# Substitutions in a minibinder against an Anaeromyxobacter TonB domain protein

The target was a TonB C-terminal domain-containing protein from Anaeromyxobacter.

Target sequence: MPRLLLPALALALACSHSASSPAPSSPAPRCDLEAAAAIPAGVDIRWREAGDEPPRVTPDLCFLRAFRIPSGLRGPRDWIVQFAVLADGRLAGFQMLTDGIEPELACAVWRSLTGCRWTPGRDAAGRPTAFWVKIPMRIR

Starting binder: MIIKYKAYVKPGYVILVREEYDDNGKLLTTLEALLTGKSKPIKLLDTDDEKFKKLGFKIIPEEELSKVSQFQFNYLKSQ

Predicted starting complex, target first:
């Protein structure tokens, strides 16, 4: 298809400009923390009270076993993670409540959580219910 | 590298611990997680077997970690 080279000529000019772009000074995180923090519209997320059943993670210890410690980690190595386990078992509302947490560490935590199966908690009537979870964690 | 697990448990508390050792048995890294259903998290203290026994914790070895799942559920539910 050599007759279509005229569009390729325009692309060649664009390629010469993009080939000179400087690399970023540091790599971007490999997960979408804004999406992880999102809460679906119309979802009421509660704190567990007496009589409620907490959400559960499967297999046992999964997020601890699945956690991959980032190499070259700078900044705080102790954190409190908060997220919701929704009534269908999906996760939402992810935040690192501790200031100064590097995005790479936040992503490693999020991956360890989403790599596990979560069973929703239940209210006192036994109905699946969205609950907040807080987990203080650290690497030493 | 050798990875070992244990837990420190008492009523209202479950602390999960992952320890990473080199091939010579030297501890390289400890990952700790406190499981509680309370909305006010507690700052983790450095886990140490003798110190935590004095604080009333039982230490659950890796082969008995299925017990920790039951403790975690019961303690979190009661909180």
């Amino acid at each position: 298809m050599p007759r279509l080279l005229l569009p390729a000529l325009a692309l060649a000019l664009a390629c010469s400009h993009s080939a000179s772009s400087p690399a970023p000074s540091s790599p971007a995180p490999r997960c979408d923390l804004e999406a992880a923090a999102a809460i679906p519209a119309g979802v009421d997320i509660r704190w567990r009270e007496a009589g409620d059943e907490p959400p559960r993670v499967t297999p046992d210890l999964c997020f601890l076993r699945a956690f991959r410690i980032p190499s070259g980690l700078r900044g705080p190595r102790d954190w409190i993670v908060q997220f919701a386990v929704l009534a269908d078992g999906r996760l939402a509302g992810f935040q690192m409540l501790t200031d100064g947490i590097e995005p790479e560490l936040a992503c490693a935590v999020w991956r360890s959580l989403t790599g596990c199966r979560w069973t929703p908690g239940r209210d006192a009537a036994g109905r699946p219910t969205a609950f907040w979870v807080k987990i203080p964690m650290r690497i030493r | 590298m050798i990875i070992k697990y244990k837990a420190y448990v008492k009523p209202g508390y479950v602390i999960l611990v992952r320890e990473e050792y080199d091939d010579n048995g030297k501890l390289l890294t400890t990952l700790e997680a406190l499981l509680t259903g309370k909305s006010k998290p507690i700052k983790l203290l450095d886990t140490d077997d003798e110190k935590f026994k004095k604080l009333g914790f039982k230490i659950i070895p890796e082969e008995e970690l299925s017990k920790v799942s039951q403790f975690q559920f019961n303690y979190l539910k009661s909180q």

All structures and substitution effects were inferred from computational predictions, not measured.

## Mutant 1

The binder received Leu16→Ala, Arg18→Met, Thr30→Ile and Glu32→Ser. In its second strand, Leu16 had touched target Leu61, and Arg18 had hydrogen-bonded to the backbone of target Leu64 and Phe67. In the third, Thr30 and Glu32 had paired with the backbone of target Arg140 and Arg138, and Glu32 had salt-bridged both.

The mutant was a far weaker predicted hit than the starting design, which remained the running best. It could not be placed reliably on the target, leaving the cause open.

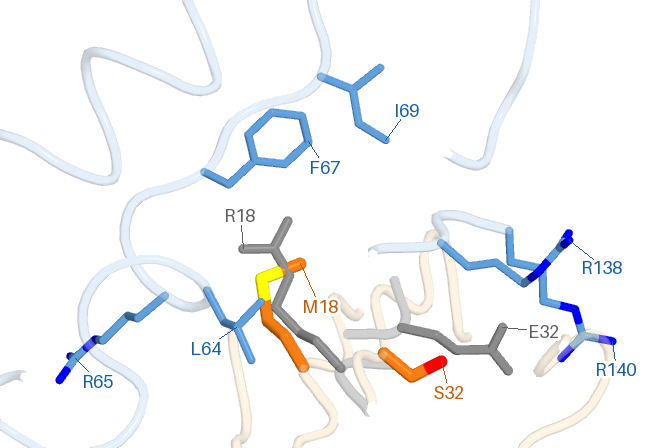
Arg18→Met and Glu32→Ser near target Leu64, Phe67, Arg138 and Arg140, with old side chains gray, new ones orange and target residues blue. These views use one predicted model apiece and draw its polar contacts as dashes; the text follows the consensus of the predictions, so the two can differ.

## Mutant 2

The substitutions were Tyr5→Val, Leu34→Ser, Gly37→Gln and Ser39→Ala. Tyr5 had rested on target Leu64 and Arg65, and Leu34 had paired with target Pro136. In the following loop, Gly37 had grazed target Arg48, and Ser39 had contacted target Trp47 and Lys134.

The modelled complex was less stable. The binder shifted, Val5 lost Leu64 and Ala39 lost steady contact, although Ser34 kept its pairing. Reduced hydrophobic packing may have contributed.

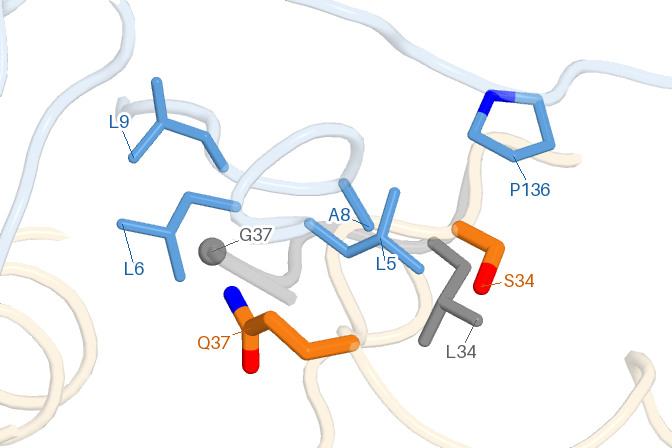
Leu34→Ser and Gly37→Gln near target Ala8, Leu9 and Pro136, with the old binder superposed on the new pose.

## Mutant 3

This mutant combined Thr30→Ile, Leu31→Phe, Glu32→Ser and Thr47→Glu. Between the backbone-paired Thr30 and Glu32, Leu31 had lain against target Leu64 and Phe67. Loop residue Thr47 had hydrogen-bonded to target Arg140.

Predicted binding stayed about level, and the running best was retained. Both backbone pairings survived. Phe31 additionally reached target Trp79 and Met137, and Glu47 salt-bridged Arg140, perhaps offsetting the lost Glu32 salt bridges. Ile30 and Ser32 were thus tolerated here, casting suspicion on positions 16 and 18 in mutant 1.

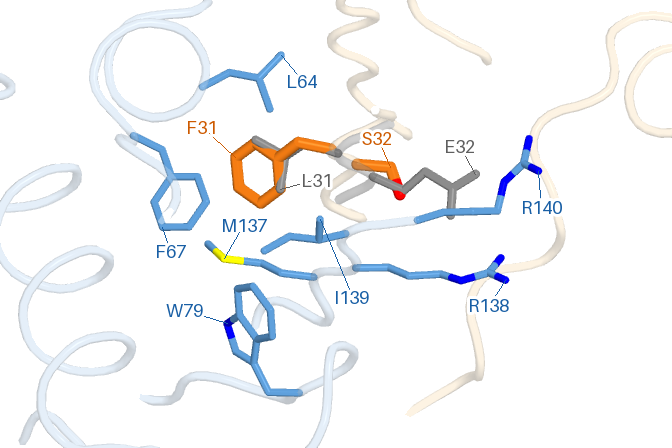
Leu31→Phe and Glu32→Ser near target Leu64, Phe67, Trp79, Met137 and Arg138.

## Mutant 4

The substitutions were Val17→Phe, Arg18→Ser, Glu32→Leu and Leu34→Tyr. Val17 had only brushed target Leu64, Arg18 had bonded to the target backbone, and Glu32 and Leu34 had paired with target Arg138 and Pro136.

In predicted binding, the running best held a large advantage. No dependable pose emerged. Removal of Arg18, shared with mutant 1, was a plausible but unisolated cause.

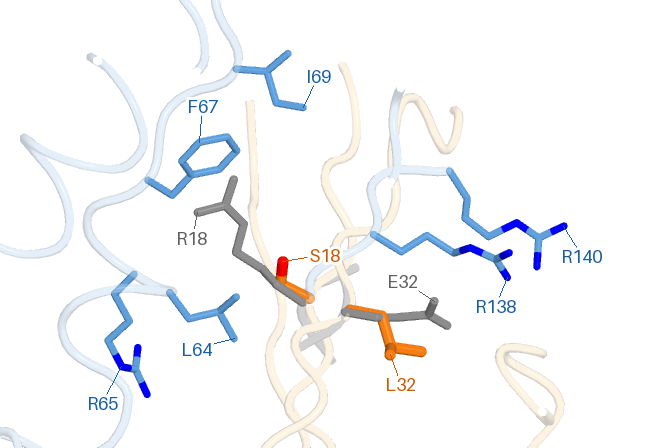
Glu32→Leu and Arg18→Ser near target Leu64, Phe67, Arg138 and Arg140.

## Mutant 5

The binder received Tyr5→Glu, Ala33→Phe, Asp46→Glu and Thr47→Lys. Tyr5 had touched target Leu64 and Arg65, and third-strand Ala33 target Met137. Asp46 had salt-bridged target Arg138 and Arg140, and Thr47 had bonded to the latter.

With these applied, binding was predicted to fall sharply. Glu5 salt-bridged Arg65, but Glu46 lost steady contact and Lys47 brought positive charge beside Arg140. Phe33 reached target Phe63, Leu64 and Phe67, while binder Leu31 lost Leu64. Crowding and poorer charge matching were both possible causes.

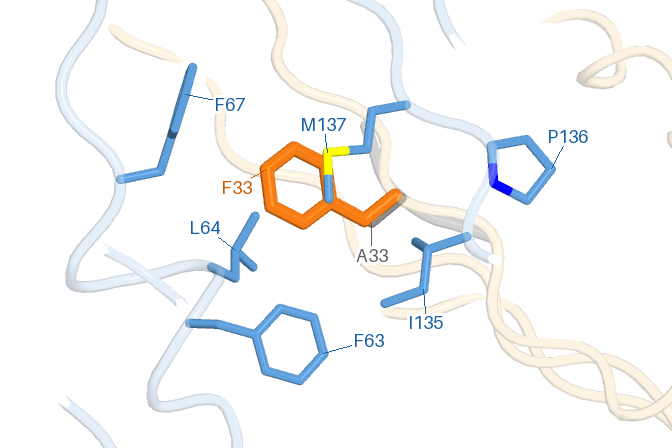
Ala33→Phe among target Phe63, Leu64, Phe67 and Met137.

## Mutant 6

Lys40→Phe replaced a binder loop residue that had made no consistent contact with the target.

The mutant was a stronger predicted hit and became the running best. Phe40 made no consistent contact either, but the pose shifted: binder Leu76 gained packing against target Arg48, while Ser39 lost its contacts and Glu32 its bridge to target Arg138. These changes did not clearly explain the gain, which may have been indirect.

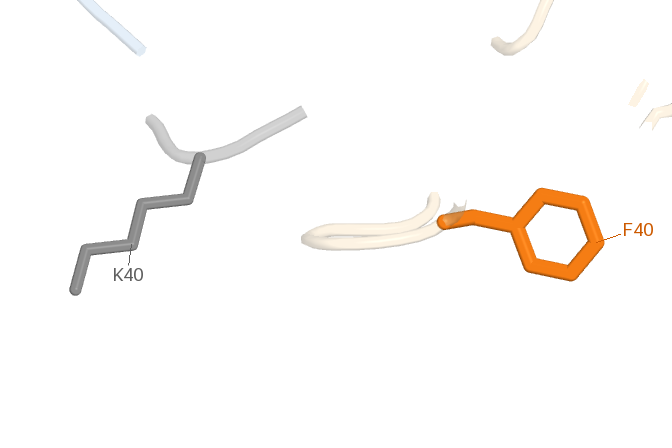
Lys40→Phe, with the old binder superposed on the new pose and no target residue near enough to draw.

## Mutant 7

The substitutions were Asp23→Glu, Glu32→Ser, Gly37→Glu and Gln72→Phe. Only Glu32 had steadily engaged the target, pairing with Arg138 and salt-bridging Arg140.

The modelled complex was more stable, and all four were carried forward with Phe40 as the running best. Ser32 kept the backbone pairing but lost the salt bridge, while Glu37 formed one with target Arg48. Glu23 and Phe72 made no lasting contact. The new charge pair may have helped, but no substitution could be credited alone.

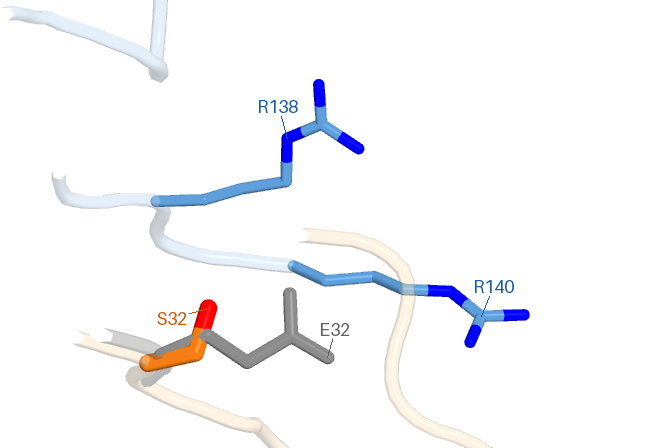
Glu32→Ser beside target Arg138 and Arg140.

## Mutant 8

Leu45→Phe altered a loop residue that, in the running best, lay against target Pro136, Met137 and Arg138.

Predicted binding went down. Phe45 touched the same three residues, while binder Leu76 lost its backbone hydrogen bond to target Arg48. The rigid ring may have fitted less well than leucine, though the local contacts showed no clear cause.

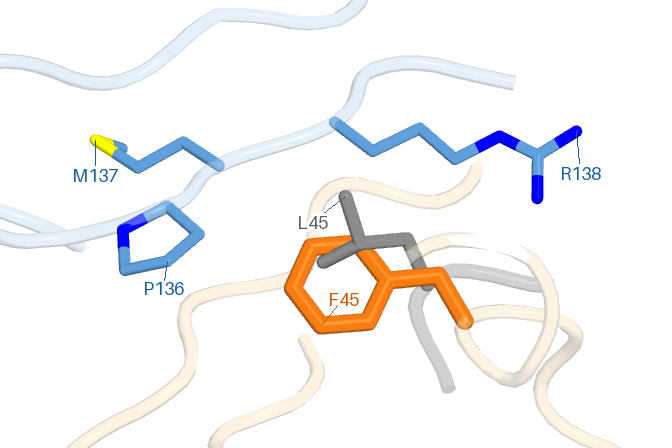
Leu45→Phe against target Pro136, Met137 and Arg138.

## Mutant 9

Phe73→Leu changed a residue in the binder's second helix that had covered target Glu53, Pro54 and Arg56.

The predicted advantage went to the running best. Leu73 made no steady contact, and hydrogen bonds from binder Gln70 and Leu76 to target Arg56 and Arg48 disappeared. Leucine probably lacked the reach and flat face needed to seat the helix.

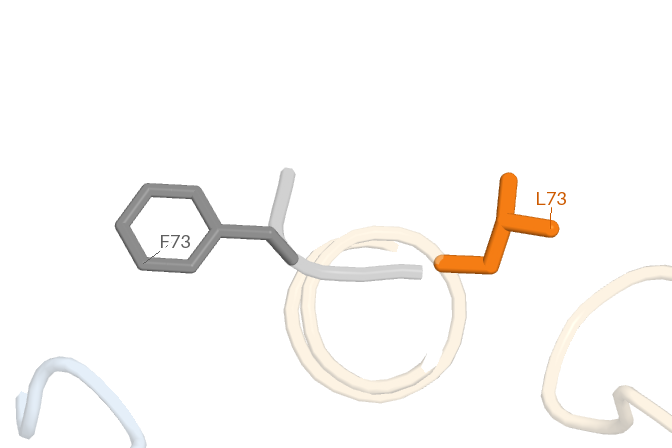
Phe73→Leu, with the old binder superposed on the new pose and no target residue within drawing range.

## Mutant 10

This mutant combined Thr29→Tyr, Leu31→Phe, Ser32→Glu and Phe73→Lys. Thr29 had lightly touched target Ile69, Ile139 and Arg140, and Leu31 had packed against target Leu64 and Phe67. Ser32 had paired with target Arg138, and Phe73 had covered the target's Pro54 patch.

These substitutions were predicted to lower binding greatly. Yet Tyr29 leaned on Ile69, Phe31 added target Trp79 and Met137, and Glu32 and Lys73 salt-bridged target Arg138 and Glu53, respectively. The new contacts apparently did not compensate for losses that included the ring at 73.

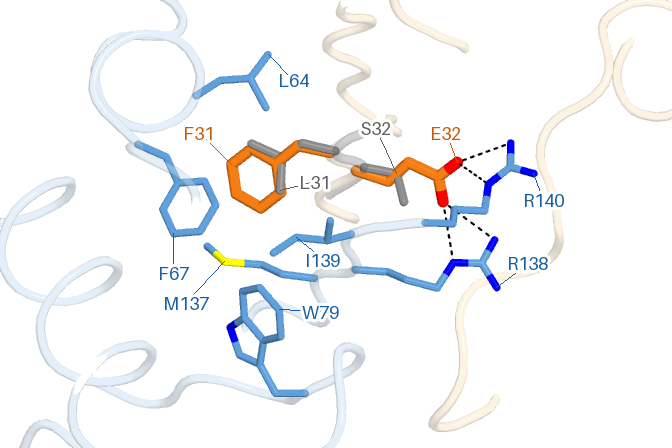
Leu31→Phe and Ser32→Glu near target Leu64, Phe67, Trp79, Met137 and Arg138.

## Mutant 11

Leu76→Ala shortened a second-helix residue that had packed against target Arg48 and Pro54 and hydrogen-bonded to Arg48 through its backbone.

The mutant was a weaker predicted hit. Ala76 lost these contacts, and binder Gln70 no longer bonded to target Arg56. Leucine's nonpolar bulk probably helped anchor the helix.

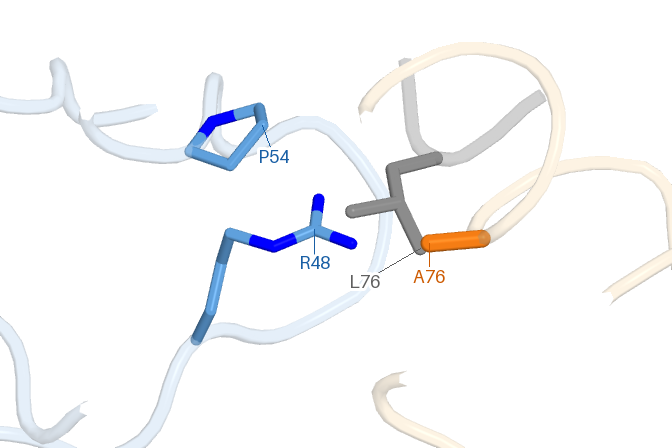
Leu76→Ala beside target Arg48 and Pro54.

## Mutant 12

Ala33→Pro altered a third-strand residue that had nestled against target Phe63 and Met137.

The modelled complex was less stable. Pro33 kept both contacts and added target Leu64, but binder Arg18 and Gln70 each lost a hydrogen bond. Proline restricts the backbone and lacks an amide hydrogen, so it may have distorted the strand.

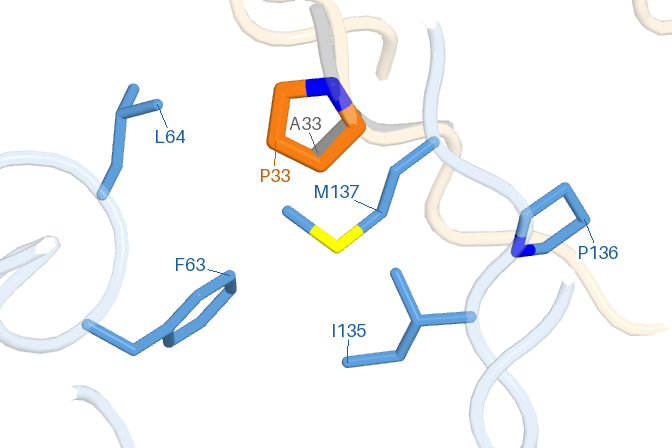
Ala33→Pro near target Phe63, Leu64 and Met137.

## Mutant 13

Ala33→Tyr placed an aromatic ring where alanine had met target Phe63 and Met137.

Predicted binding dropped steeply, and no reliable pose was found. Together with the Phe33 and Pro33 mutants, this suggested a tight site suited to a small residue with a regular strand backbone.

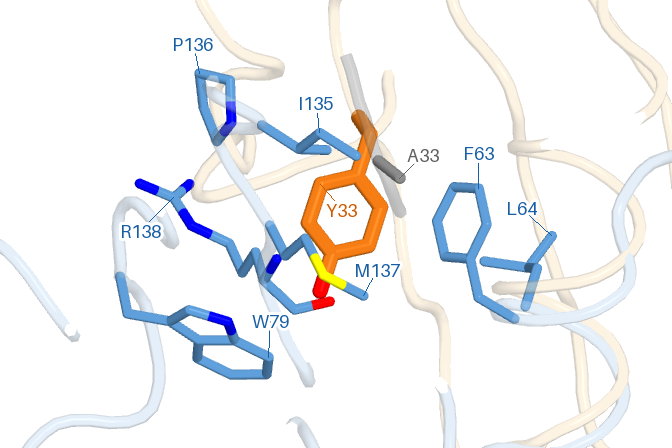
Ala33→Tyr, superposed on the earlier design's pose, near target Phe63, Leu64, Trp79 and Met137.

## Mutant 14

The substitutions were Tyr5→Trp, Ser32→Phe, Leu35→Trp and Leu45→Trp. Tyr5 had touched target Leu64 and Arg65, Ser32 target Arg138, Leu35 target Ile135, and Leu45 the target stretch Pro136–Arg138.

The running best had the advantage in predicted binding. Trp5 added target Leu61, and Phe32 lay against target Arg138 and Arg140. However, Trp35 lost steady contact, Trp45 lost Met137, and binder Arg18 and Leu31 stopped packing on Leu64. The added bulk seemed to disturb existing packing.

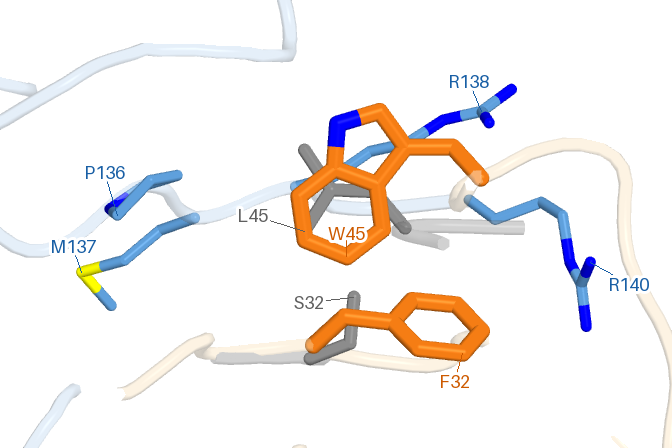
Leu45→Trp and Ser32→Phe beside target Pro136, Met137, Arg138 and Arg140.

## Mutant 15

The binder received Glu20→Lys, Thr30→Ala, Phe40→Asn and Gln79→Glu. Glu20 had grazed target Ile69, and Gln79 the target loop around Ala50. Thr30 had paired with target Arg140, and Phe40 touched target Pro136 in the current running best.

With these applied, binding was predicted to decrease. Ala30 kept its backbone pairing, but the other three made no steady contact. Loss of Phe40, favored alone in mutant 6, was a likely contributor.

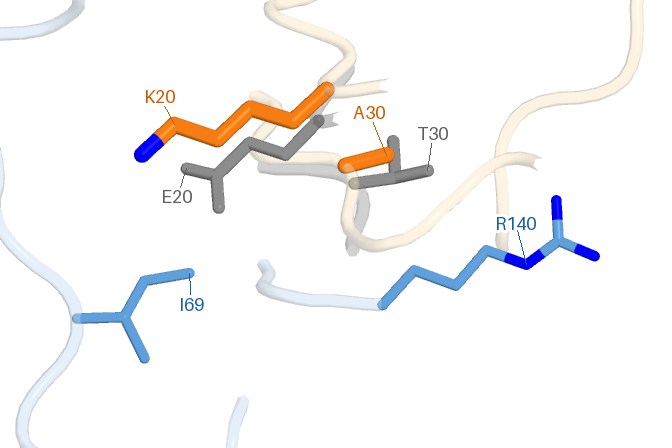
Thr30→Ala and Glu20→Lys near target Ile69 and Arg140.

## Mutant 16

The substitutions were Arg18→Leu, Leu34→Pro, Glu37→Leu and Phe73→Tyr. Arg18 had bonded to the backbone of target Leu64, Arg65 and Phe67, and Leu34 to that of target Pro136. Glu37 had salt-bridged target Arg48, and Phe73 had covered target Glu53, Pro54 and Arg56.

The mutant was a much weaker predicted hit. Leu18 and Pro34 still packed but lost those hydrogen bonds, Leu37 lost the salt bridge, and Tyr73 lost Glu53. The combined removal of polar anchors probably accounted for the decline.

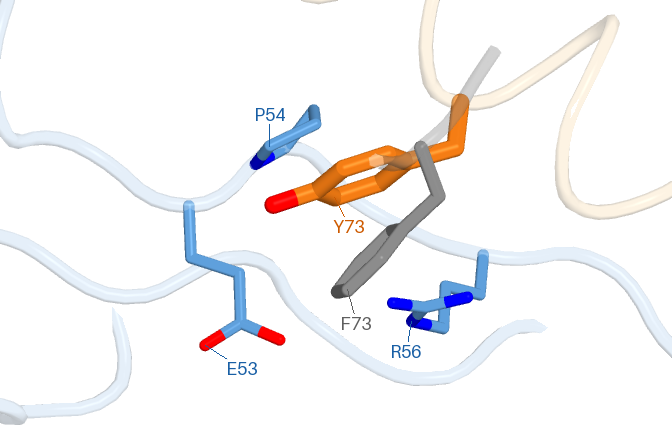
Phe73→Tyr against target Glu53, Pro54 and Arg56.

## Mutant 17

This mutant combined Leu16→Phe, Leu34→Met, Leu45→Trp and Leu76→Arg. The four leucines had contacted, respectively, target Leu61, Pro136, the Pro136–Arg138 stretch, and Arg48 with Pro54.

The modelled complex was less stable. Phe16 and Met34 preserved their contacts. Trp45 gained a backbone bond to target Arg140 but left Pro136 and Met137, while Arg76 lost its packing and placed like charge near Arg48. Either could have contributed, consistent with the single substitutions at 45 and 76.

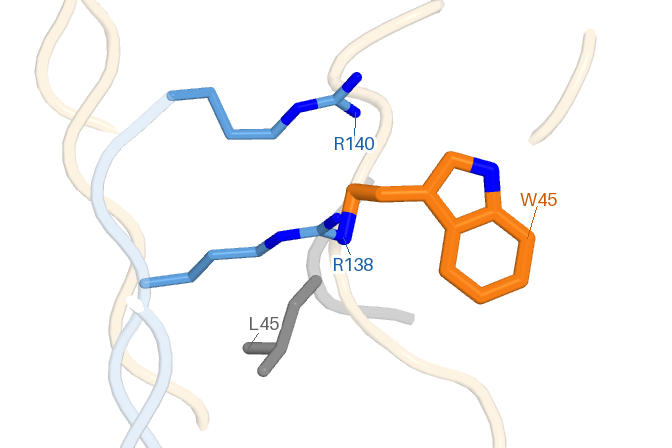
Leu45→Trp near target Arg138 and Arg140, with the old binder superposed on the new pose.

## Mutant 18

The substitutions were Arg18→Lys, Glu20→Lys, Leu34→Met and Gln70→Gly. Arg18 had bonded to three target backbone positions, and Glu20 had brushed target Ile69. Leu34 had paired with target Pro136, and helical Gln70 had hydrogen-bonded to target Arg56.

Predicted binding declined. Lys18 kept bonds to target Leu64 and Phe67, lost Arg65 and lay near positively charged target Arg68. Met34 kept its pairing, while Gly70 exchanged Arg56 for a backbone bond to target Asp60. Lysine appeared to replace arginine only partly, and glycine may have loosened the helix.

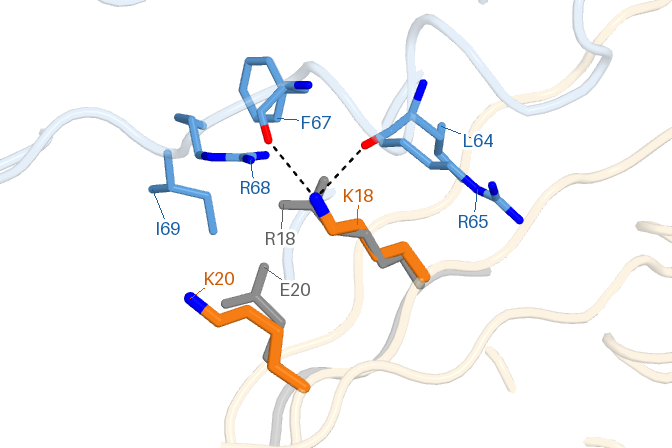
Arg18→Lys and Glu20→Lys near target Leu64, Arg65, Phe67, Arg68 and Ile69.

## Mutant 19

The binder received Glu20→Arg, Leu31→Met, Leu35→Met and Phe40→His. Glu20 had skimmed target Ile69, Leu31 had touched target Leu64 and Phe67, Leu35 target Ile135, and Phe40 target Pro136.

The predicted comparison strongly favored the running best. Both methionines retained their contacts, but Arg20 and His40 made no steady ones. As in mutant 15, the binder lost Phe40 and gained positive charge against an arginine-rich surface, although the contacts did not explain the size of the drop.

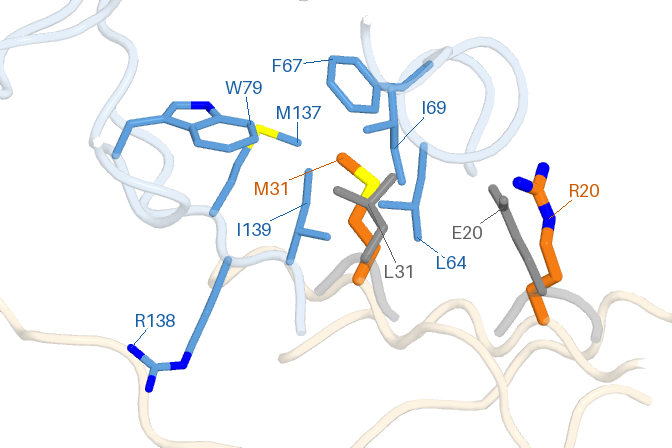
Leu31→Met and Glu20→Arg near target Leu64, Phe67, Ile69 and Met137.

## Final design and target preferences

The best design overall was mutant 7, carrying Asp23→Glu, Glu32→Ser, Gly37→Glu, Lys40→Phe and Gln72→Phe. Its interface was modelled with confidence, and its predicted binding exceeded that of the starting design.

Final binder: MIIKYKAYVKPGYVILVREEYDENGKLLTTLSALLTEKSFPIKLLDTDDEKFKKLGFKIIPEEELSKVSQFFFNYLKSQ

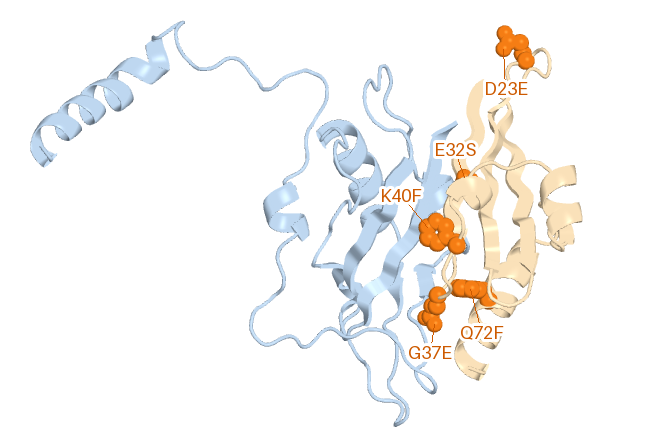
The final complex, with the target pale blue, the binder pale orange and side chains differing from the start as orange spheres.

The predictions favored a binder strand paired through positions 30, 32 and 34 with target Arg140, Arg138 and Pro136. These were backbone bonds, and serine sufficed at 32. The alternating positions packed against the target's hydrophobic surface, with leucine at 31 and 35 and a small alanine at 33. Beside them, Tyr5 and Leu16 covered target Leu64 and Leu61, and Arg18 bonded to the backbone at the end of the target helix. Every mutant lacking Arg18 fared worse, although it was never replaced alone.

Single substitutions supported phenylalanine at binder position 40, leucine at 45 against target Pro136–Arg138, and Phe73 with Leu76 over target Pro54. Acidic binder residues at 37 and 46 complemented target Arg48 and Arg138, though their separate contributions were not established.

The predictions disfavored aromatic residues or proline at binder position 33, rings at 45, and smaller side chains at 73 or 76. On evidence from combined substitutions only, they also argued against proline at 34 and added positive charge at 20, 47 or 76.